Target, a 2Fe-2S iron-sulfur cluster-binding protein from Pseudonocardia: MERSRMAGRIRVLPSGVTFHVADDESVFAAATRQGVRWPSVCQGDCECGVCYMVVEDGADRLNPRSRQEADRLALGLKANEPRARLACRTHLHGDVTVTRRGVRAHG

Starting binder, a nanobody: QVQLVESGGGLVQPRGSLRLSCAASGFTSSIYLMSWYRQAPGKEREMVSTIEISSGRTNYSDSVKGRFTISRDNAKNTVYLHMNSLKPEDTAVYYCNAETEYGDPWGQGTQVTVSS

Folding the sequences together gives this model.
């Protein structure tokens, strides 16, 4: 059986940027690997909360939030947005659509 | 709408200091994050420092931690970047960005040059 590295495809609005996310990587790590710029100052260490995204479709195809992610979101930029996730802590189990301004293909 | 104007860039010797300013105007109550980015010639623009408006929490990239400090003057809707121990690799155009409920405007940039 051929080993698959695909866990899903993510589409990012409003830019329309789409890329694959493998089983063993976060959305942020997949973006970095494929030259997609995702806003972040902590380089995916999940301490800054800047790598947020709002899930528009596919929330049931994501890993559960850890307590650490939930706490950071509750104290941070999107505290009042129940659909918010941190791209550096989110893994896919299927296709999803999210909103995050500032995401762009390699330029 | 929110408008941003940067100032304070210039030429400085290594290990010198500069203070950049970013003055925000317009519908500033919609701002939830202000950030400094920089872009060196031939490189991608990178986020350097952030300040969350409601909490005051600050964050820094590893390349500037301990040398740069971001701060905010709430009364003037102004964010500063205090840059110390400057190195030639800090040479870049520095941009201010605001994330707001309605869009993420940029300033026009201010040049910082650290001579070797």
């Amino acid at each position: 059986m051929e080993r698959s590295r695909m866990a899903g495809r993510i589409r990012v609005l409003p830019s329309g940027v789409t890329f694959h996310v493998a089983d063993d990587e976060s959305v942020f790590a997949a973006a970095t690997r494929q030259g997609v710029r995702w806003p972040s100052v902590c380089q995916g260490d999940c301490e800054c909360g800047v790598c947020y995204m709002v899930v528009e479709d596919g929330a049931d195809r994501l890993n559960p939030r850890s307590r650490q992610e939930a706490d950071r979101l509750a104290l941070g930029l999107k505290a009042n947005e129940p659909r918010a996730r941190l791209a550096c802590r989110t893994h896919l189990h299927g296709d999803v659509t999210v909103t995050r301004r500032g995401v762009r293909a390699h330029g | 709408q929110v408008q941003l104007v940067e100032s304070g860039g210039g030429l400085v010797q290594p290990r010198g200091s500069l203070r950049l300013s970013c003055a925000a105007s317009g519908f500033t109550s919609s701002i939830y994050l202000m950030s400094w980015y920089r872009q060196a010639p031939g490189k991608e623009r990178e986020m350097v420092s952030t300040i969350e408006i409601s909490s005051g929490r600050t964050n820094y990239s590893d390349s500037v931690k301990g040398r740069f400090t971001i701060s905010r003057d709430n009364a003037k809707n102004t964010v500063y970047l205090h840059m110390n121990s400057l190195k030639p690799e800090d040479t870049a155009v520095y941009y201010c960005n605001a994330e707001t409920e309605y869009g993420d405007p940029w300033g026009q940039g201010t040049q910082v040059t650290v001579s070797s």

The site is mostly loops, including target residues 39–41, 47–50 and 76–78, with helical L75 and strand residues Y52 and R100. All structures and binding outcomes are computed, not measured. Numbering is sequential along each chain, not an antibody scheme. Each variant mutates the template, the best binder so far.

## Variant 1

S29->L changes a CDR1 residue without steady contacts, and E52->W replaces a CDR2 residue that pairs with target R72 and touches L77. Predicted affinity drops sharply. No reliable pose emerges, leaving the cause unclear.

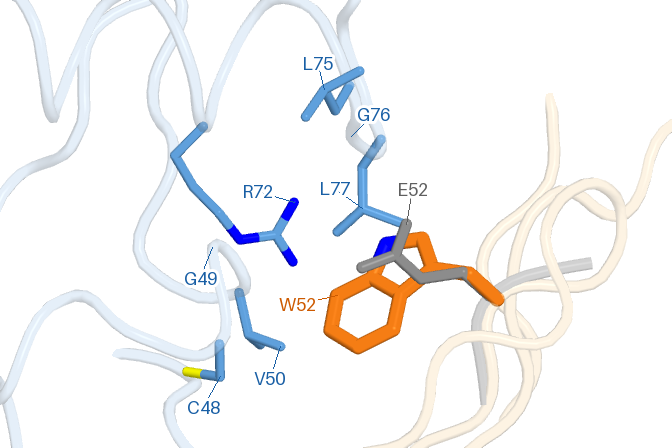
E52->W overlaid on the template near target C48, R72 and L77, with the old side chain gray, the new orange and target residues blue. The close-ups each come from a single predicted structure, whose polar contacts are dashed; the text follows the consensus of the predictions, so the two can differ.

## Variant 2

R57->P removes a CDR2 positive charge lying against target R72, and G103->E changes a CDR3 glycine that grazes target R101. The pair yields a much looser predicted binder, with no dependable pose. Either mutation could restrict its loop's backbone.

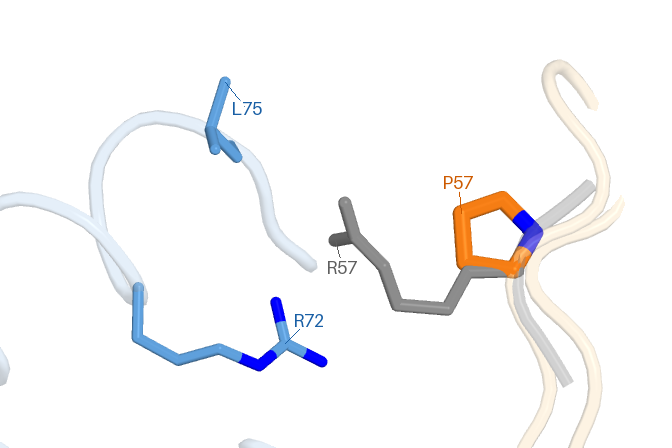
R57->P overlaid on the template near target R72 and L75.

## Variant 3

L33->I in CDR1 and T50->I in CDR2 alter residues resting on target L77 and V41, respectively. Affinity will probably decrease greatly. The complex is poorly defined, and retaining hydrophobic character seems insufficient.

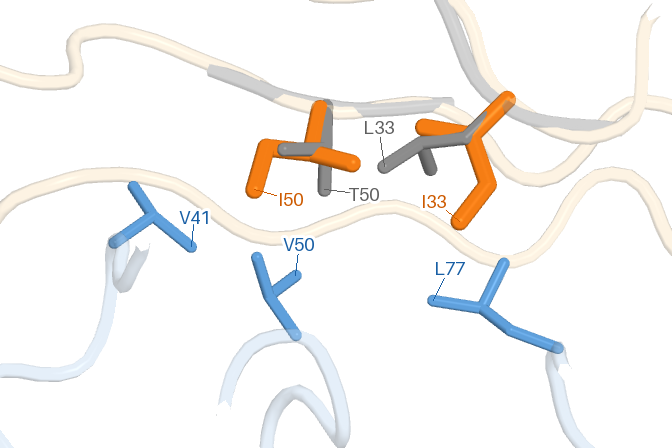
L33->I and T50->I overlaid on the template near target V41, V50 and L77.

## Variant 4

Y32->F alters a CDR1 residue hydrogen-bonded to target Y52 and K78, while D104->E lengthens the CDR3 salt-bridge partner of target R101. Modelled binding is severely impaired, with no credible pose. Losing the hydroxyl or shifting the carboxylate could be responsible.

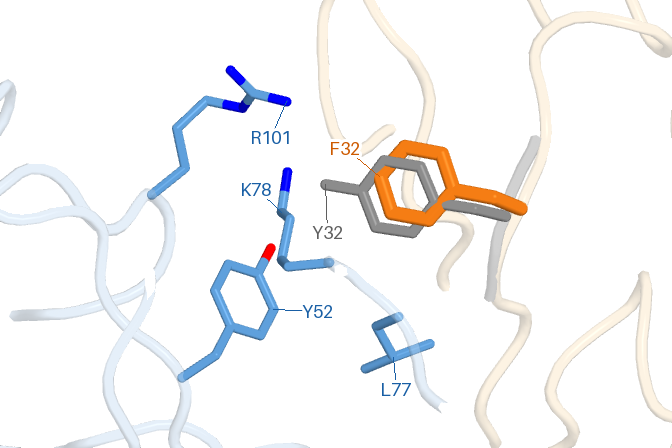
Y32->F overlaid on the template near target Y52, L77 and K78.

## Variant 5

E52->S removes the acid paired with target R72, and D104->E again extends the one paired with target R101. Predicted affinity falls steeply. The binder cannot be placed reliably, possibly because two salt bridges are disturbed together.

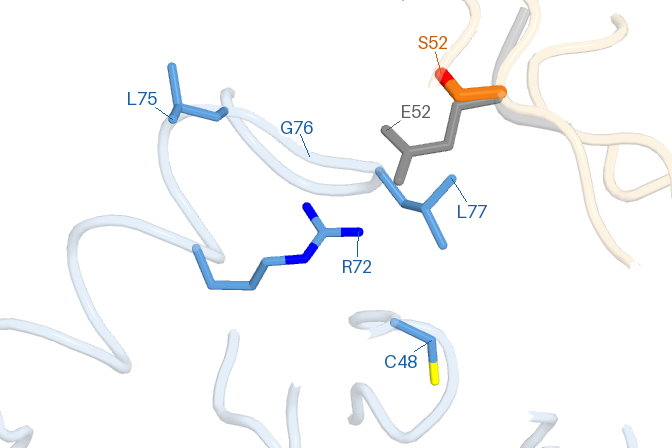
E52->S overlaid on the template near target R72 and L77.

## Variant 6

Y32->N removes the ring against target L77 and K78. E99->R reverses a CDR3 charge that bonds with target Y52 and R100. The predicted binder is far looser and has no settled pose. Repulsion from target R100 may contribute.

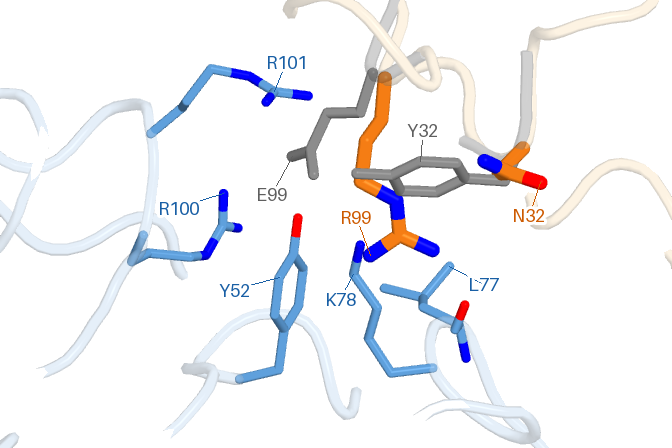
E99->R and Y32->N overlaid on the template near target Y52, K78 and R100.

## Variant 7

Y32->R and L33->V change both CDR1 residues touching target L77. Affinity will probably decline steeply. No trustworthy pose is found; arginine may sit poorly beside target K78, and valine has less reach than leucine.

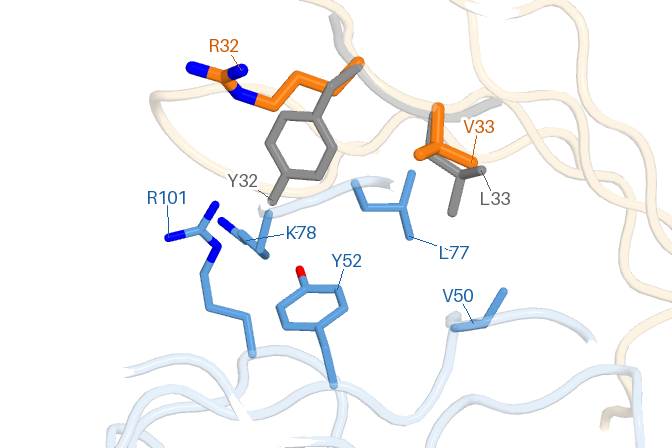
Y32->R and L33->V overlaid on the template near target L77 and K78.

## Variant 8

E52->W and R57->P together replace both charged CDR2 residues facing target R72. Modelled binding improves, and this becomes the template.

Binder W52 hydrogen-bonds to the backbone of target C48 and lies against G49, V50, Y52 and G76. Binder P57 meets target L75, whose backbone gains a hydrogen bond from binder S55. CDR1 loses its contacts with target L77 and its bond to K78.

Each mutation fared badly with another partner, so they may depend on each other. Removing E52 alone would leave binder R57 beside target R72 without a compensating charge, whereas replacing both permits largely nonpolar packing.

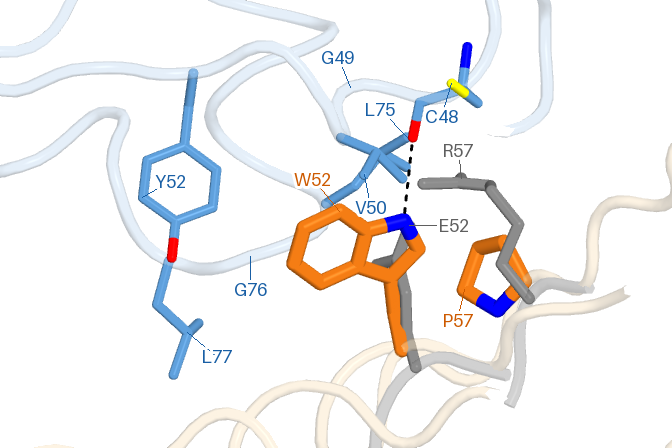
E52->W and R57->P near target C48, G49, V50, Y52, L75 and G76.

## Variant 9

E99->W replaces the partner of target Y52 and R100, and D104->E lengthens that of target R101. Predicted affinity goes far down, without a reliable pose. Tryptophan cannot form the salt bridge, which may contribute.

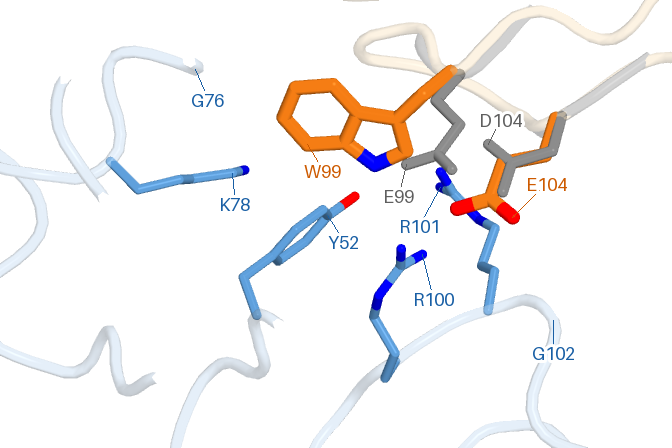
E99->W and D104->E overlaid on the template near target Y52, R100 and R101.

## Variant 10

N59->W enlarges a CDR2 residue touching target C48, while E99->I removes the acid at target R100. The result is a much looser predicted binder with uncertain placement. Crowding or the missing charge could explain it.

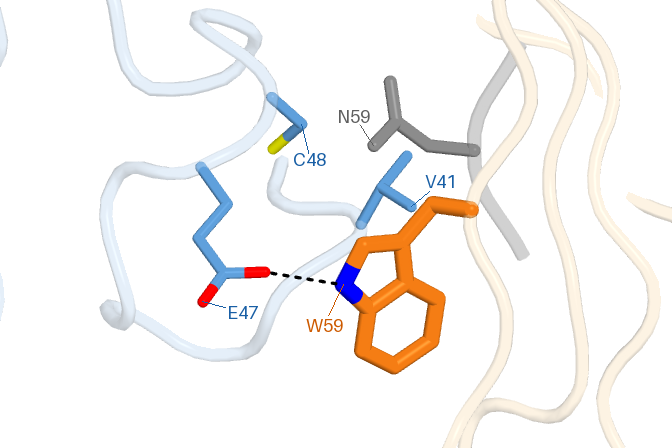
N59->W near target V41, E47 and C48.

## Variant 11

Y32->L and E99->D alter two hydrogen-bond partners of target Y52. Affinity will probably decrease. Binder D99 keeps its bonds to target Y52 and R100, but binder L32 only brushes target Y52. Target R101 loses its backbone hydrogen bond with binder T100 and its salt bridge with binder D104. The shorter acid may pull CDR3 out of position, though its effect is not isolated.

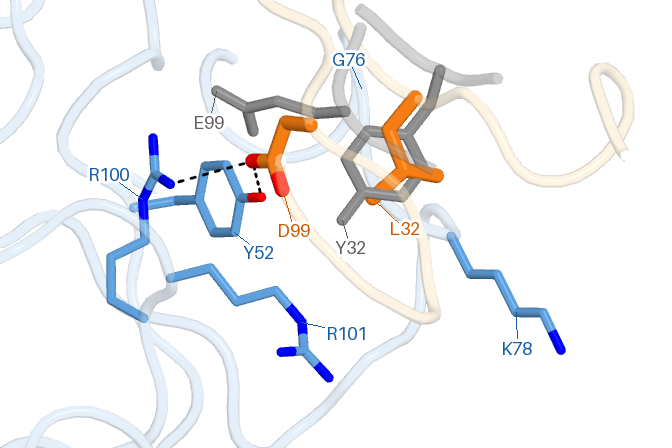
E99->D and Y32->L near target Y52, R100 and R101.

## Variant 12

W52->T removes the ring spanning target G49, V50, Y52 and G76, and D104->Y removes the charge paired with target R101. Modelled binding is badly impaired. No convincing pose remains, consistent with losing two anchors.

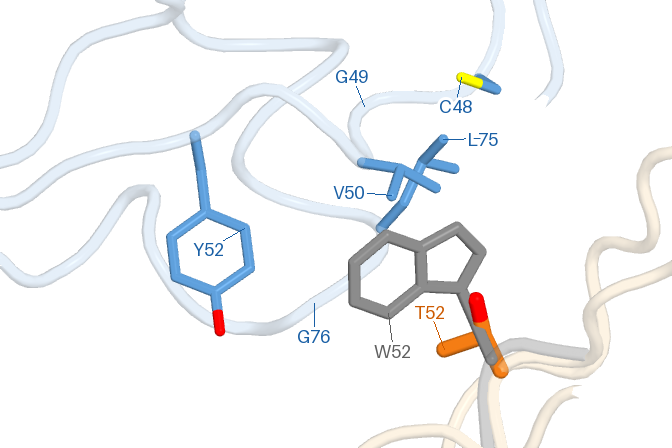
W52->T overlaid on the template near target C48, G49, V50 and G76.

## Variant 13

S29->L changes a residue without steady contacts, and T50->V alters one resting on target V41 and V50. Predicted affinity goes up, and both mutations enter the template.

Binder L29 still makes no steady contact, and binder V50 touches the same two valines. Exchanging a hydroxyl for a methyl plausibly suits this nonpolar patch without adding bulk, although an indirect contribution from binder L29 is possible.

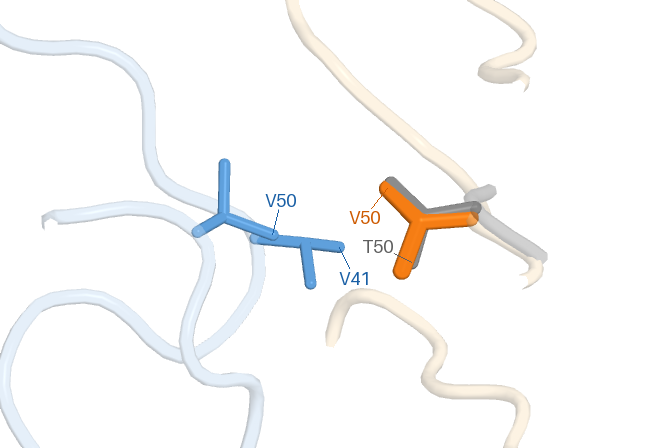
T50->V near target V41 and V50.

## Variant 14

Y32->H changes a hydrogen-bond partner of target Y52, and N59->L alters the residue against target C48. The predicted binder is far looser. Binder L59 still touches target C48, but binder H32 has no steady contact, perhaps because histidine cannot reach as far as tyrosine.

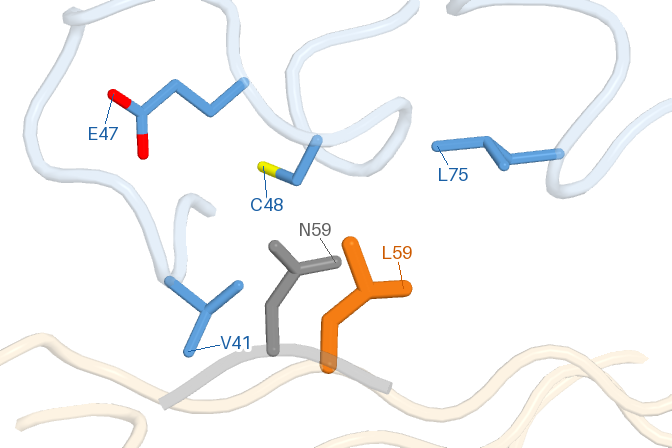
N59->L near target V41, E47, C48 and L75.

## Variant 15

V50->T restores a hydroxyl beside target V41 and V50, while W52->K replaces the ring against target G49 and G76. Affinity will probably decrease greatly, and no clear pose emerges. Threonine was tolerated in variant 8, so the lysine is the likelier cause.

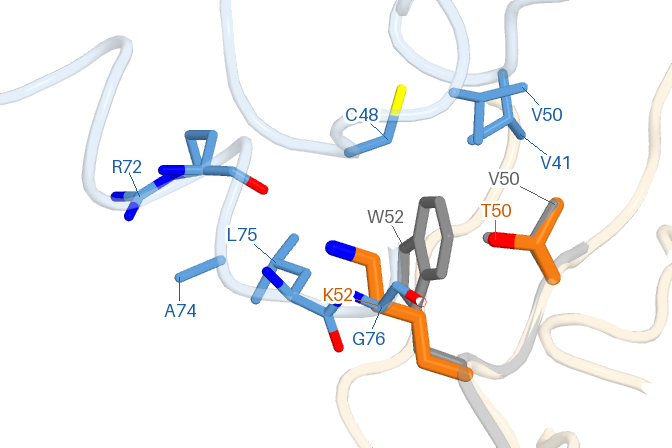
W52->K and V50->T overlaid on the template near target V41, V50, R72 and G76.

## Variant 16

L33->N changes a residue now resting on target V50, and G103->A adds a methyl near target R101. Modelled binding suffers heavily, with no dependable pose. A polar amide may suit the valine poorly, or CDR3 may need glycine's flexibility.

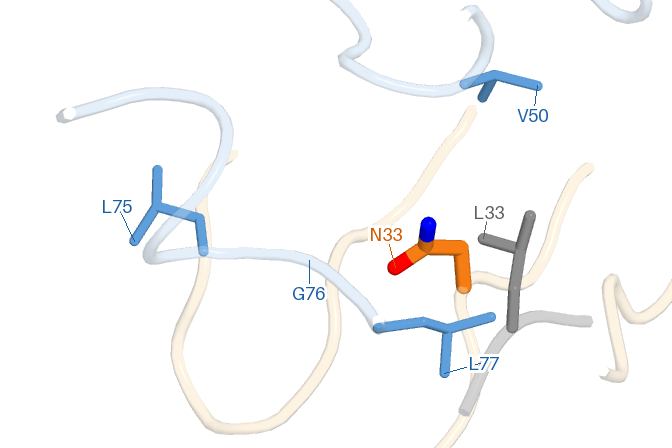
L33->N near target V50, L75, G76 and L77.

## Variant 17

W52->K and P57->V replace two residues touching target L75. Predicted affinity falls sharply, and the placement is uncertain. Lysine lacks the broad ring surface and may bring positive charge near target R72.

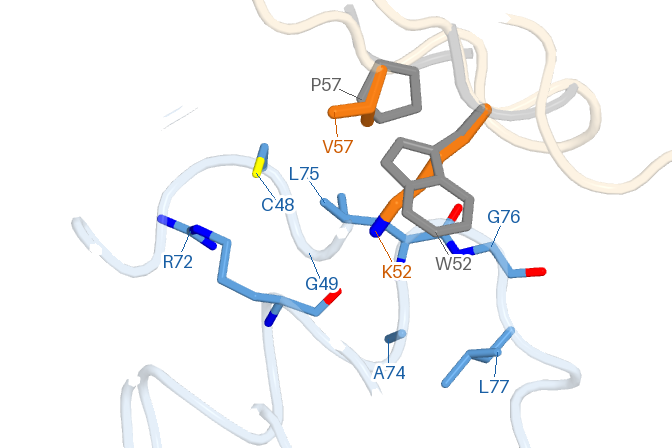
W52->K and P57->V overlaid on the template near target R72, L75 and G76.

## Variant 18

W52->F shrinks the ring hydrogen-bonded to the backbone of target C48, and N59->A trims another contact with that cysteine. The pair yields a looser predicted binder.

Binder F52 touches target C48, G49, G76 and L77 but has no hydrogen-bond donor in its ring. Binder A59 retains its contact, and binder L33 regains target L77. However, binder Y32 loses its bond to target Y52, and binder V50 leaves target V41. The smaller ring may seat the binder differently.

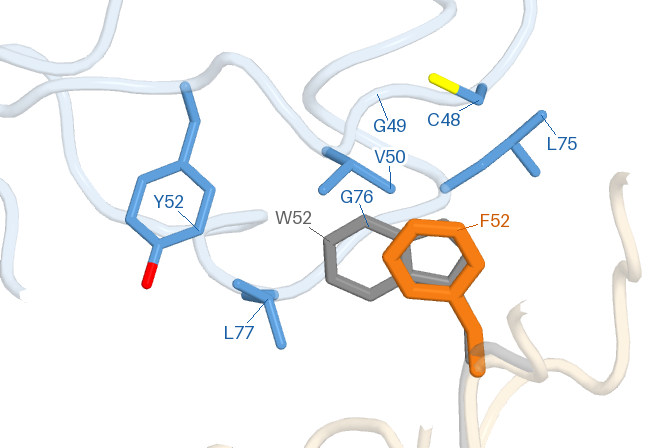
W52->F near target C48, G49, V50, G76 and L77.

## Final design and target preferences

The best design is variant 13, carrying S29->L, T50->V, E52->W and R57->P: QVQLVESGGGLVQPRGSLRLSCAASGFTLSIYLMSWYRQAPGKEREMVSVIWISSGPTNYSDSVKGRFTISRDNAKNTVYLHMNSLKPEDTAVYYCNAETEYGDPWGQGTQVTVSS

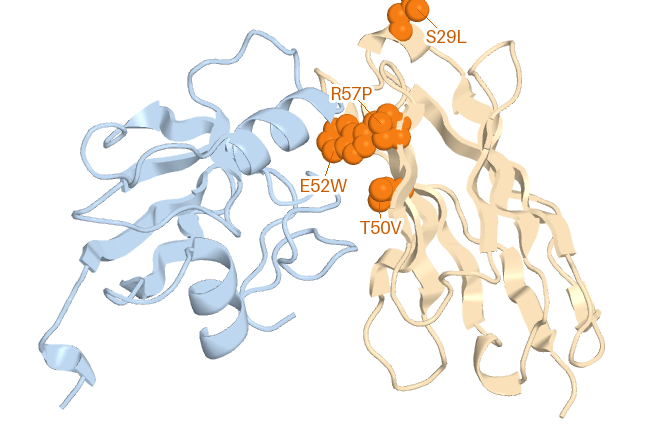
The final complex, with the target pale blue, the binder pale orange and mutated side chains as orange spheres.

Its predicted binding is far better than the starting binder's, and its modelled interface is moderately confident. Because mutations came in pairs, individual preferences remain inferences.

The predictions favor a largely nonpolar center. Binder W52 covers target G49, V50, Y52, L75 and G76 while bonding to the C48 backbone, and binder P57 and S55 engage target L75. Binder L33, M47 and V50 gather around target V50, with the latter two also reaching target V41. Binder N59 rests on target C48.

Around this center, the predictions favor acids facing the target's basic residues: binder E44 with target R37, E99 with R100, E101 with K78, and D104 with R101. Binder Y32 and E99 hydrogen-bond to target Y52, and binder T100 makes a backbone hydrogen bond with target R101.

The changes to avoid, on these predictions, are a smaller or charged replacement for binder W52, loss of the acid at position 99, and positive charge near target R72. Every variant altering binder Y32, L33, N59, E99, G103 or D104 also fares worse, even with conservative substitutions.